# Engineering an antibody Fv against the ACT domain protein PheB

The starting design was an antibody Fv set across two helices and the adjoining loops of PheB, an ACT domain-containing protein from Bacillota.

Target sequence: MKEPTFFLVDKKVLPKVYSKVVEAKQYIMNAEAASTSEAARMAGISRSVFYKYKDSVYPYQPEATNRILTVQAVLYDRPGVLMSLVSEFYGAGANILTINQNIPVSGKAMVSISARINNMMGTIDELLALLRNVDGVCSIDNITDQ

Starting design: VH: EVQLQQSGAELVKPGASVKLSCTASGFTITEGYMHWVKQRPEQGLEWIGRILPMLGLTKYDPKFQGKATITADTSSNTAYLQLSSLTSEDTAVYYCARGPYLYYWGQGTTLTVSS VL: DIVLTQSQKFMSTSVGDRVSVTCKASQNVKKALAWYQQKPGQSPKALIYSASSRASGVPDRFTGSGSGTDFTLTISNVQSEDLAEYFCQQISNRSGTFGGGTKLEIK

Co-folded model of the target and the binder:
Amino acid sequence: MKEPTFFLVDKKVLPKVYSKVVEAKQYIMNAEAASTSEAARMAGISRSVFYKYKDSVYPYQPEATNRILTVQAVLYDRPGVLMSLVSEFYGAGANILTINQNIPVSGKAMVSISARINNMMGTIDELLALLRNVDGVCSIDNITDQ
Amino acid sequence: EVQLQQSGAELVKPGASVKLSCTASGFTITEGYMHWVKQRPEQGLEWIGRILPMLGLTKYDPKFQGKATITADTSSNTAYLQLSSLTSEDTAVYYCARGPYLYYWGQGTTLTVSS
Amino acid sequence: DIVLTQSQKFMSTSVGDRVSVTCKASQNVKKALAWYQQKPGQSPKALIYSASSRASGVPDRFTGSGSGTDFTLTISNVQSEDLAEYFCQQISNRSGTFGGGTKLEIK
């Protein structure tokens, strides 16, 4: 397994200086400061502190709001199974973006479905439970993360 | 906030038809399933069926095939339940609900079928 | 067709007790099962989704367990406001069947 380079950490357990480094980055990004020296001063830190952490501390912000769920399903090759699966996505408010179905082998087909879930009702686990209960579905796996 | 506002109580004669409504606010009904549920006095809940307005698909419990018709009007954000050939067995409270599980429920509409 | 059986239609208990409401499915529904509470004169309210996931605002004393065909709603430290009827429901591509309900009476 790959060792992570970064951790996701609640900022309340971190030194306040990290928040100030992020603040200084915002002053630069928003063109509120003309230089890194000015941005650091506005955030209440030294230029040397800013440079020490600037490449190690980033804001985590899901500004792009496309939350994508990707599942891999194995379906029996029977009429109506895929449509039943599709209906459950839309029934929960998940909007399908892609469907990839392989040619069936030995009466079963692998299907990959990606859906936008920004406005989805309930949790991903709740949807997966419903998908696994669709008649004709052999298996459902969440493969969203790379 | 999500709300499901149902139409008012109905008193109808046997043999007539009735159309109950359920208007959604806080979401658009094309964003998921809308369900209808029947509850007779001192009895349990009976699922009537659902509509998926995005795709225009309906599904009914076999017990309600021919009795119930579920429709939706996306322009008014309203789901409807039509019941035909009413009998005393149709006297009940009717709920609309939203979701694949029934996350949100309307307040219920009392239908009384009486001669 | 899937049938949900709640074998106990009526249960009586006391404040502070622990009670379990059961639901048995005629077929494997995996974890696609929900529990609802209906207090007298009110609309049903969701308690548990996906067999064990507590709905928003539901006290920790309500827990759901089971998968496949046998499911249980457990209420620990029963309170007087838990006087209600409890329903299980499965939702499949073919139907959205409810159990027959279990009325819980306090004292």
């Amino acid at each position: 397994m790959k060792e992570p380079t970064f951790f996701l950490v609640d900022k309340k357990v971190l030194p306040k200086v990290y928040s100030k480094v992020v603040e200084a980055k915002q002053y630069i990004m928003n063109a509120e400061a003309a230089s890194t020296s000015e941005a650091a001063r506005m955030a209440g830190i030294s230029r040397s502190v800013f440079y020490k952490y600037k490449d190690s501390v980033y804001p985590y912000q899901p500004e792009a709001t496309n939350r994508i769920l990707t599942v891999q399903a194995v379906l029996y090759d029977r009429p109506g199974v895929l449509m039943s699966l599709v209906s459950e996505f839309y029934g929960a408010g998940a909007n399908i973006l892609t469907i990839n179905q392989n040619i069936p082998v030995s009466g079963k087909a692998m299907v990959s479905i990606s859906a936008r879930i920004n406005n989805m009702m309930g949790t991903i686990d709740e949807l997966l439970a419903l998908l696994r209960n669709v008649d004709g579905v052999c298996s459902i796996d969440n493969i969203t993360d790379q | 906030e999500v709300q499901l506002q149902q139409s008012g109580a109905e008193l109808v004669k046997p043999g007539a038809s009735v159309k109950l409504s359920c208007t959604a606010s806080g979401f658009t009904i094309t964003e998921g399933y809308m369900h209808w549920v029947k509850q007779r006095p001192e009895q349990g809940l009976e699922w009537i069926g659902r509509i998926l307005p995005m795709l225009g698909l309906t599904k009914y419990d076999p017990k309600f095939q021919g009795k119930a018709t579920i429709t939706a009007d996306t322009s008014s954000n309203t789901a409807y339940l039509q019941l035909s050939s009413l009998t005393s067995e149709d006297t009940a409270v009717y709920y609309c609900a939203r979701g694949p599980y029934l996350y949100y429920w309307g307040q219920g509409t009392t239908l009384t079928v009486s001669s | 067709d899937i049938v949900l059986t709640q074998s106990q239609k009526f249960m009586s208990t006391s404040v502070g007790d622990r009670v379990s409401v059961t639901c048995k499915a005629s077929q494997n529904v995996k974890k696609a099962l929900a529990w609802y509470q209906q207090k007298p004169g009110q609309s049903p309210k969701a308690l548990i989704y996906s067999a064990s996931s507590r709905a928003s605002g539901v006290p920790d004393r309500f827990t759901g367990s089971g998968s496949g065909t046998d499911f249980t709603l457990t209420i620990s430290n029963v309170q007087s406001e838990d006087l209600a009827e409890y329903f299980c429901q499965q939702i499949s591509n073919r139907s959205g069947t409810f159990g027959g309900g279990t009325k819980l009476e306090i004292k």

Residues are numbered sequentially along each chain, and those without a VH or VL label belong to the target. CDR-H1 and CDR-H2 lay along the helical stretch from Ser87 to Gly91, while CDR-H3 covered Ala92, Met121, Glu126 and Leu130. VL reached Ser84, Glu126 and the segment from Leu130 to Asp135.

All structures and binding outcomes here are computed predictions, untested by experiment. Each trial added a mutation to the baseline, the best design up to that point.

## CDR-H3 and the surface around Leu130

The first trial changed VH Tyr101, which rested against Glu126 and Leu130, to Glu. The variant was a poorer predicted binder. The glutamate only grazed Leu130, and probably suited neither that hydrophobic side chain nor the like charge of Glu126.

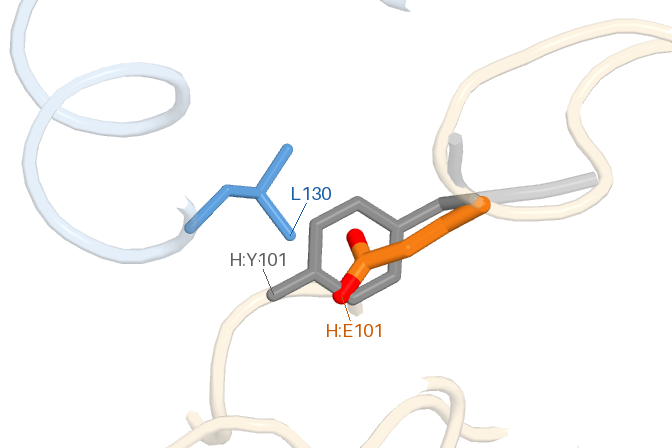
VH Tyr101 (gray) to Glu (orange) beside target Leu130 (blue), with the old binder laid onto the new pose. These views use one predicted model apiece and draw its polar contacts as dashes; the text follows the consensus of the predictions, so the two can differ.

Next came VH Pro100 to Arg, at a position nestled against Ala92, Met121 and Leu130. Predicted binding was far weaker, and the complex could not be placed reliably. A long, charged side chain is presumably hard to accommodate on this nonpolar patch.

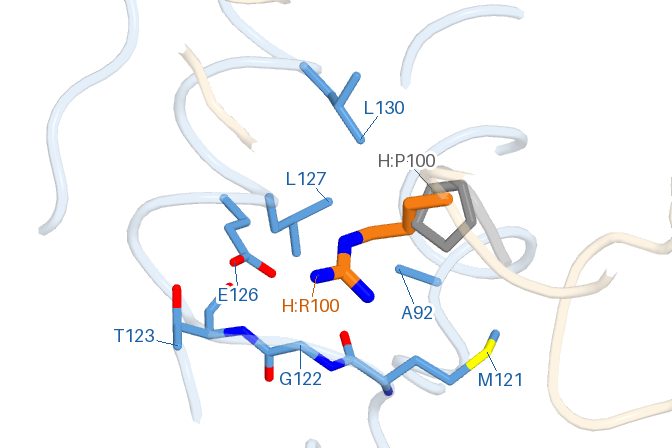
VH Pro100 to Arg, laid onto the earlier design's pose, with target residues including Ala92, Met121 and Leu130.

The same proline was then changed, VH Pro100 to Leu. This was predicted to be tolerated, but gave no gain and was not kept. Leucine gave up Met121 and contacted Gly91, Ala92, Leu127 and Leu130, suggesting that nonpolar character mattered more than the proline ring.

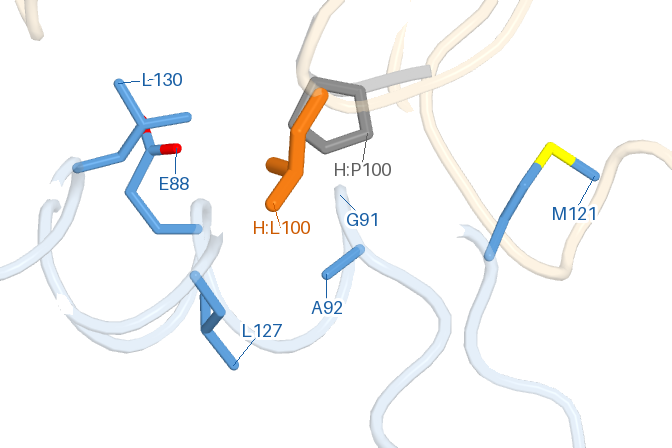
VH Pro100 to Leu, with target Gly91, Ala92, Met121, Leu127 and Leu130.

## CDR-H2 and the VL loops

VH Pro53 to Leu altered a CDR-H2 residue with no stable target contact. The variant was a better predicted binder and became the baseline. Leucine also stayed clear of the target, but VH Leu52 gained contact with Gly91 and VH Tyr33 a further hydrogen bond to Ser87, while VH Glu31 lost its backbone bond to Gly93. Removing the proline may have let the loop settle differently.

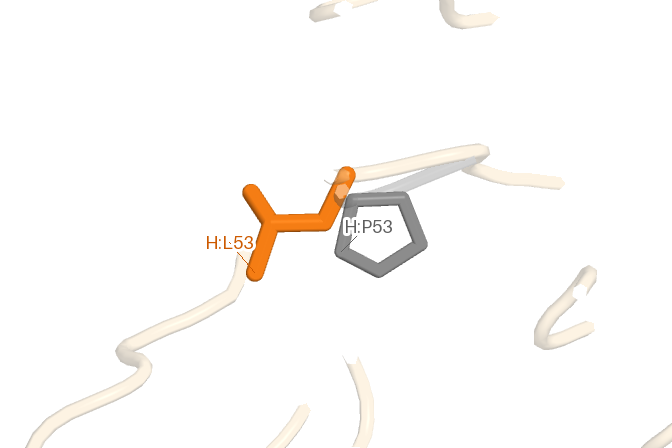
VH Pro53 to Leu, with no target residue close enough to be drawn.

VL Val29, which only brushed Asn133, was changed to Ile. Predicted binding was essentially unchanged, and valine stayed. Isoleucine made the same marginal contact, so its extra methyl group apparently had little to engage.

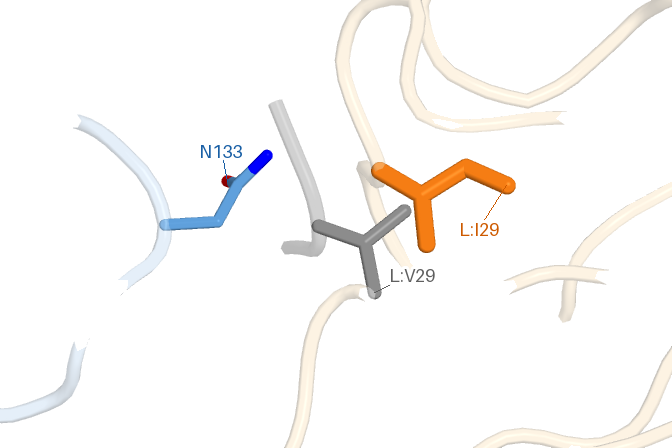
VL Val29 to Ile beside target Asn133.

VL Asn93 to Ile replaced a residue that lay against Ser84 and hydrogen-bonded to it. The mutation was predicted to be tolerated, without displacing the baseline. Isoleucine touched Ser84, Glu88 and Val134, while VH Tyr33 lost hydrogen bonds to Ser87 and Glu88. Added packing may have offset the polar losses.

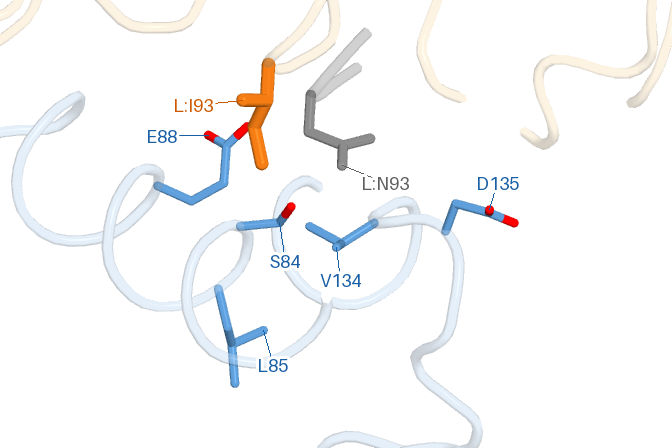
VL Asn93 to Ile, with target Ser84, Glu88, Val134 and Asp135.

VL Asn28, another residue at the fringe of Asn133, was mutated to Thr. The variant was neither a better nor a poorer predicted binder and was set aside. Threonine remained just as peripheral, which probably explains the indifference.

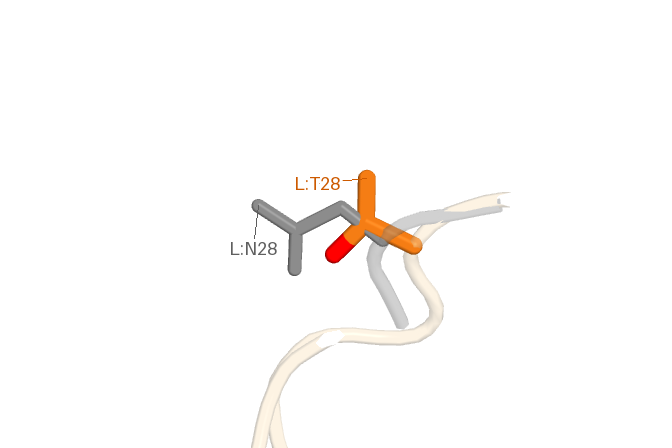
VL Asn28 to Thr, with no target residue near enough to be shown.

## The VH contacts with Met121 and Tyr90

VH Arg98 to Glu reversed the charge of a residue lying against Met121. This was predicted to be severely damaging, and no dependable binding pose emerged. Arginine had made no salt bridge to the target, so the contacts do not explain the loss. A carboxylate may have disturbed the base of CDR-H3.

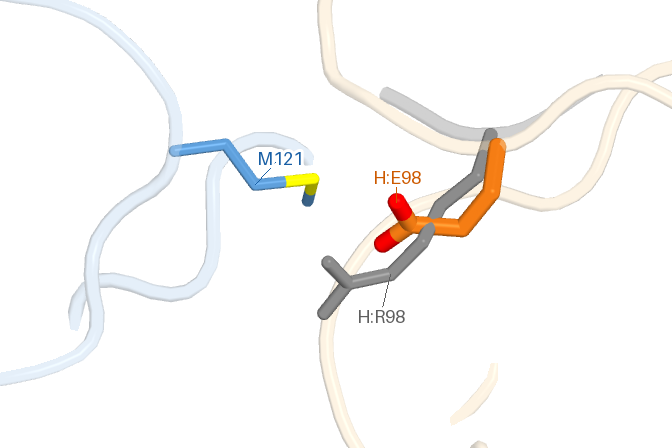
VH Arg98 to Glu, laid onto the earlier design's pose, beside target Met121.

VH Met54, which leaned on Tyr90, was changed to Gln. Predicted binding was stronger, and the mutation joined VH Leu53 in the baseline. Glutamine kept the Tyr90 contact, and a distant backbone hydrogen bond appeared between VL Ile91 and Asn133. An amide may suit this edge of the interface, although the local contacts reveal no clear cause.

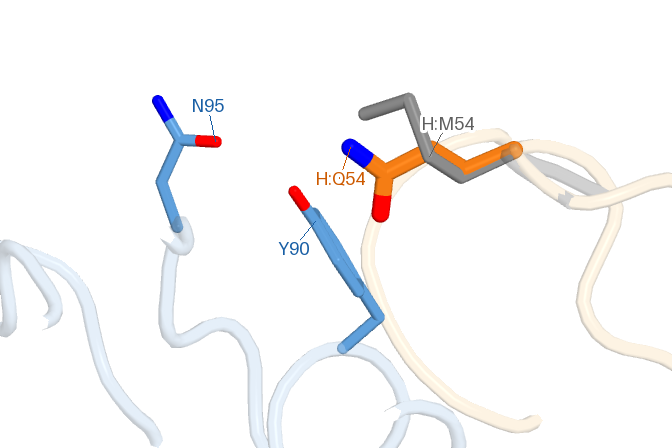
VH Met54 to Gln, with target Tyr90 and Asn95.

## Ser84, Glu126 and the Gly91 helix

VL Asn93 now contacted Ser84 and Val134 and hydrogen-bonded to Ser84 and the Asp135 backbone. The mutation VL Asn93 to Ser left predicted binding about level and was not adopted. Serine lost Ser84 but kept the other interactions, implying that the Ser84 bond contributed little.

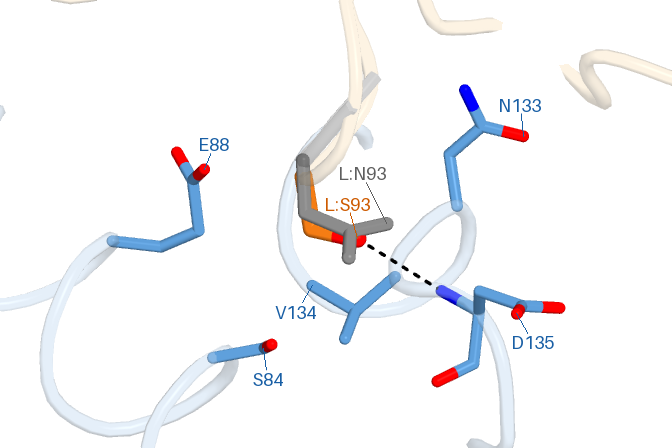
VL Asn93 to Ser, with target Ser84, Val134 and Asp135.

VL Tyr49 to Asn changed a framework residue that rested on Glu126. The result was a better predicted binder, which was carried forward. Asparagine kept that contact and added a hydrogen bond to Glu126. VL Ser53 also bonded to this glutamate, and VH Tyr101 to its backbone, while VL Asn93 lost its bond to Ser84. The smaller side chain probably allowed hydrogen-bond donors to gather around the acidic residue.

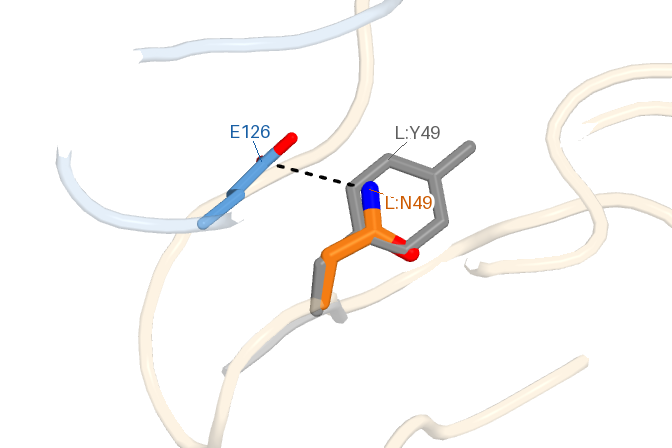
VL Tyr49 to Asn beside target Glu126.

VH Tyr33 lay against Glu88 and Gly91, hydrogen-bonding to Glu88 and to the backbones of Ser87 and Gly91. Changing VH Tyr33 to Met gave a much poorer predicted binder. Only the Gly91 interactions survived, and VH Pro100 lost Met121 as CDR-L3 lost packing on Ser84 and Asp135. The ring and its hydroxyl probably anchored the Fv on this helix in a way flexible methionine could not.

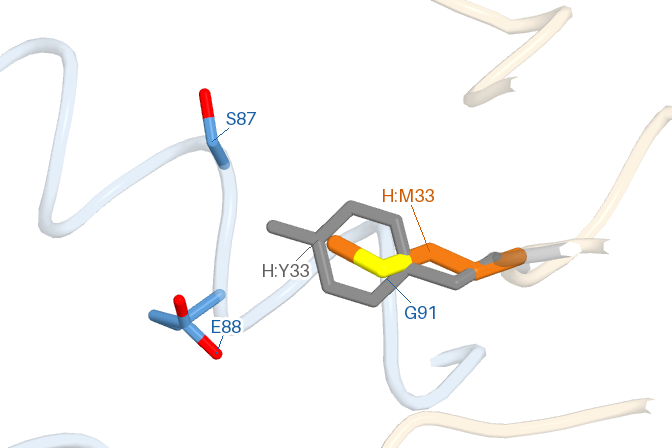
VH Tyr33 to Met, with target Ser87, Glu88 and Gly91.

VL Ser50, also in contact with Glu126, was mutated to His. Predicted binding was weaker. Histidine touched Ala129 as well as Glu126, but the hydrogen bonds from VL Ser53 and VH Tyr101 to Glu126 disappeared. The larger ring seems to have crowded the polar network, outweighing the contacts gained.

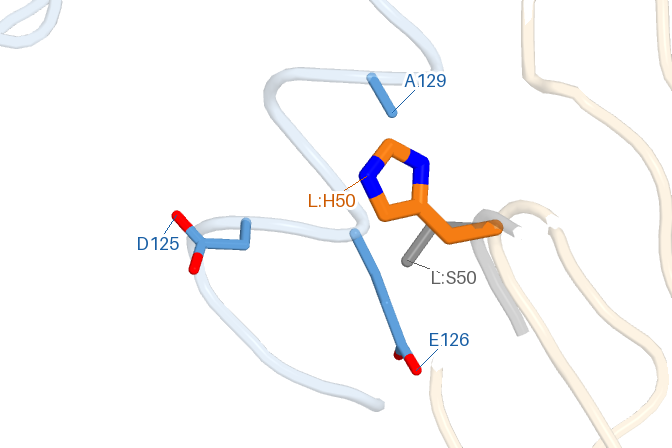
VL Ser50 to His, with target Asp125, Glu126 and Ala129.

## CDR-L3 and the VH side of the interface

VL Asn93 to Ser was retried in the baseline containing VL Asn49, where VL Asn93 touched Ser84 and Val134 and bonded to the Asp135 backbone. It was again predicted to be tolerated and was not retained. Serine held only the Val134 contact, further evidence that this position's hydrogen bonds were dispensable.

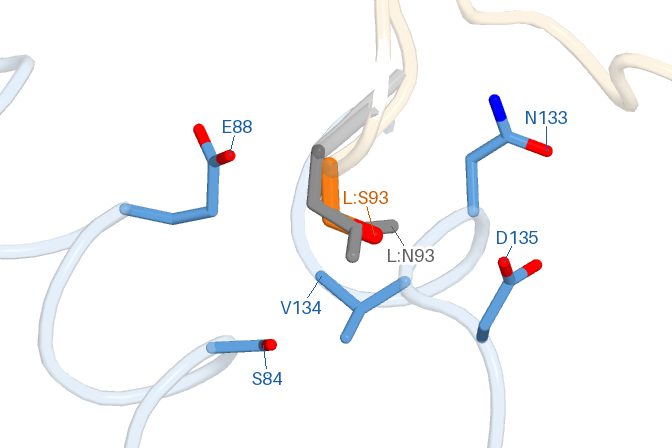
VL Asn93 to Ser in the later baseline, with target Ser84, Val134 and Asp135.

VH Arg98, still against Met121, was changed to Ile. Predicted binding stayed much the same, and arginine remained. Isoleucine scarcely reached Met121, but VH Phe27 took up that contact. VH Glu31 regained its backbone bond to Gly93 as VH Gly32 lost one to Tyr90. The earlier result with glutamate therefore more likely reflected the acid introduced than the arginine removed.

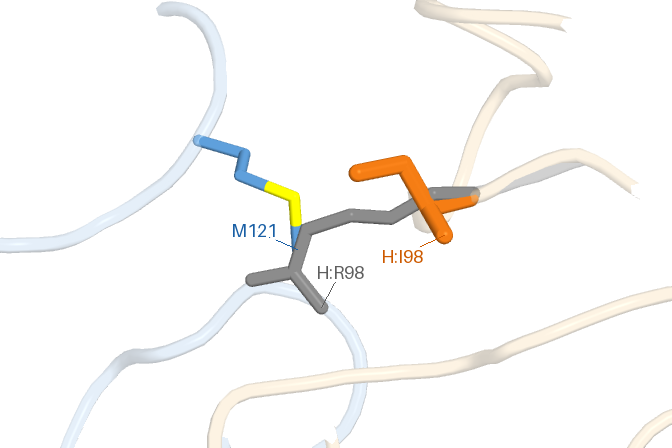
VH Arg98 to Ile beside target Met121.

VL Arg94 to Lys altered a residue that formed a salt bridge with Asp135. The mutation was predicted to be neutral and was not taken up. Lysine preserved both the bridge and the packing, so either basic side chain appeared adequate.

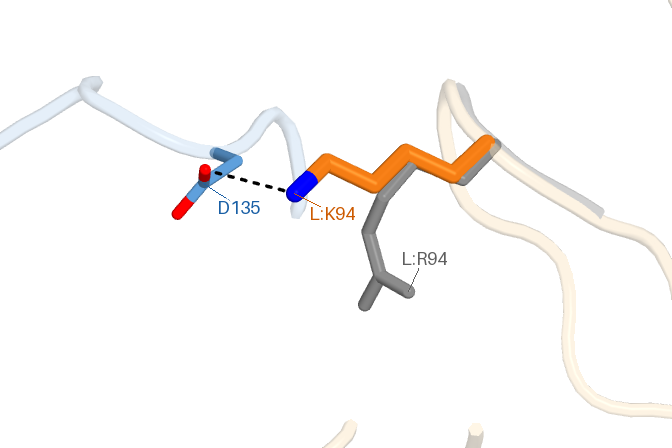
VL Arg94 to Lys beside target Asp135.

VH Leu52, seated against Ser87, Tyr90 and Gly91, was mutated to Ile. Predicted binding was far weaker. Isoleucine retained only Tyr90, and VL Arg94 lost its packing on Asp135. The two isomers are similarly hydrophobic, so shape was the likely cause: branching nearer the backbone may have kept isoleucine from fitting against the helix.

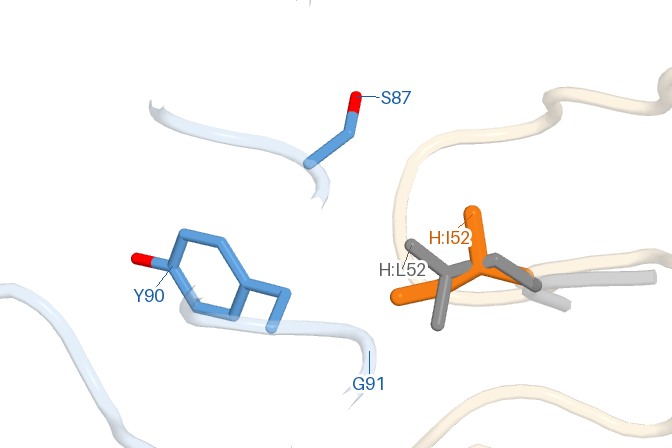
VH Leu52 to Ile, with target Ser87, Tyr90 and Gly91.

## The resulting interface

The best design combined VH Pro53 to Leu, VH Met54 to Gln and VL Tyr49 to Asn. It was a far better predicted binder than the starting Fv, with a confidently modelled interface.

Final design: VH: EVQLQQSGAELVKPGASVKLSCTASGFTITEGYMHWVKQRPEQGLEWIGRILLQLGLTKYDPKFQGKATITADTSSNTAYLQLSSLTSEDTAVYYCARGPYLYYWGQGTTLTVSS VL: DIVLTQSQKFMSTSVGDRVSVTCKASQNVKKALAWYQQKPGQSPKALINSASSRASGVPDRFTGSGSGTDFTLTISNVQSEDLAEYFCQQISNRSGTFGGGTKLEIK

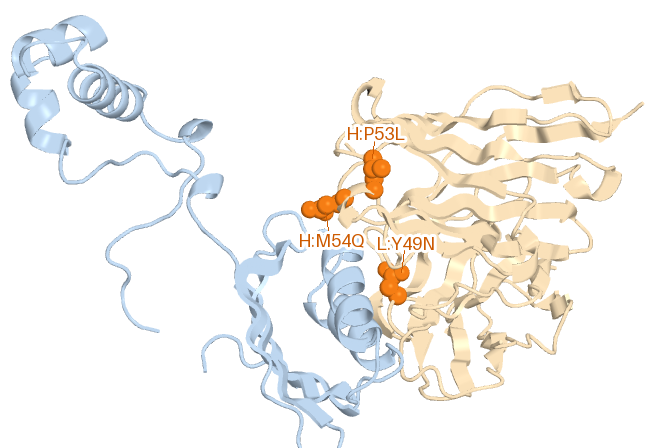
The whole final complex, with the target pale blue, the binder pale orange and side chains that differ from the start as orange spheres.

Against this target, the predictions favored a close fit along Ser87 to Gly91, supplied by the ring and hydroxyl of VH Tyr33 and the particular shape of VH Leu52. Nearby, they preferred leucine to proline at VH 53 and glutamine to methionine at VH 54. The patch of Ala92, Met121 and Leu130 called for a nonpolar residue at VH 100, with tyrosine at VH 101 spanning Leu130 and Glu126. Glu126 was best served by compact polar residues: VL Asn49, VL Ser50 and VL Ser53. Asp135 paired with either arginine or lysine at VL 94, while VL 28, 29 and 93 accepted the alternatives tried.

The predictions argued against arginine at VH 100, glutamate at VH 98 or 101, added bulk at VL 50, and seemingly mild substitutions such as methionine at VH 33 or isoleucine at VH 52.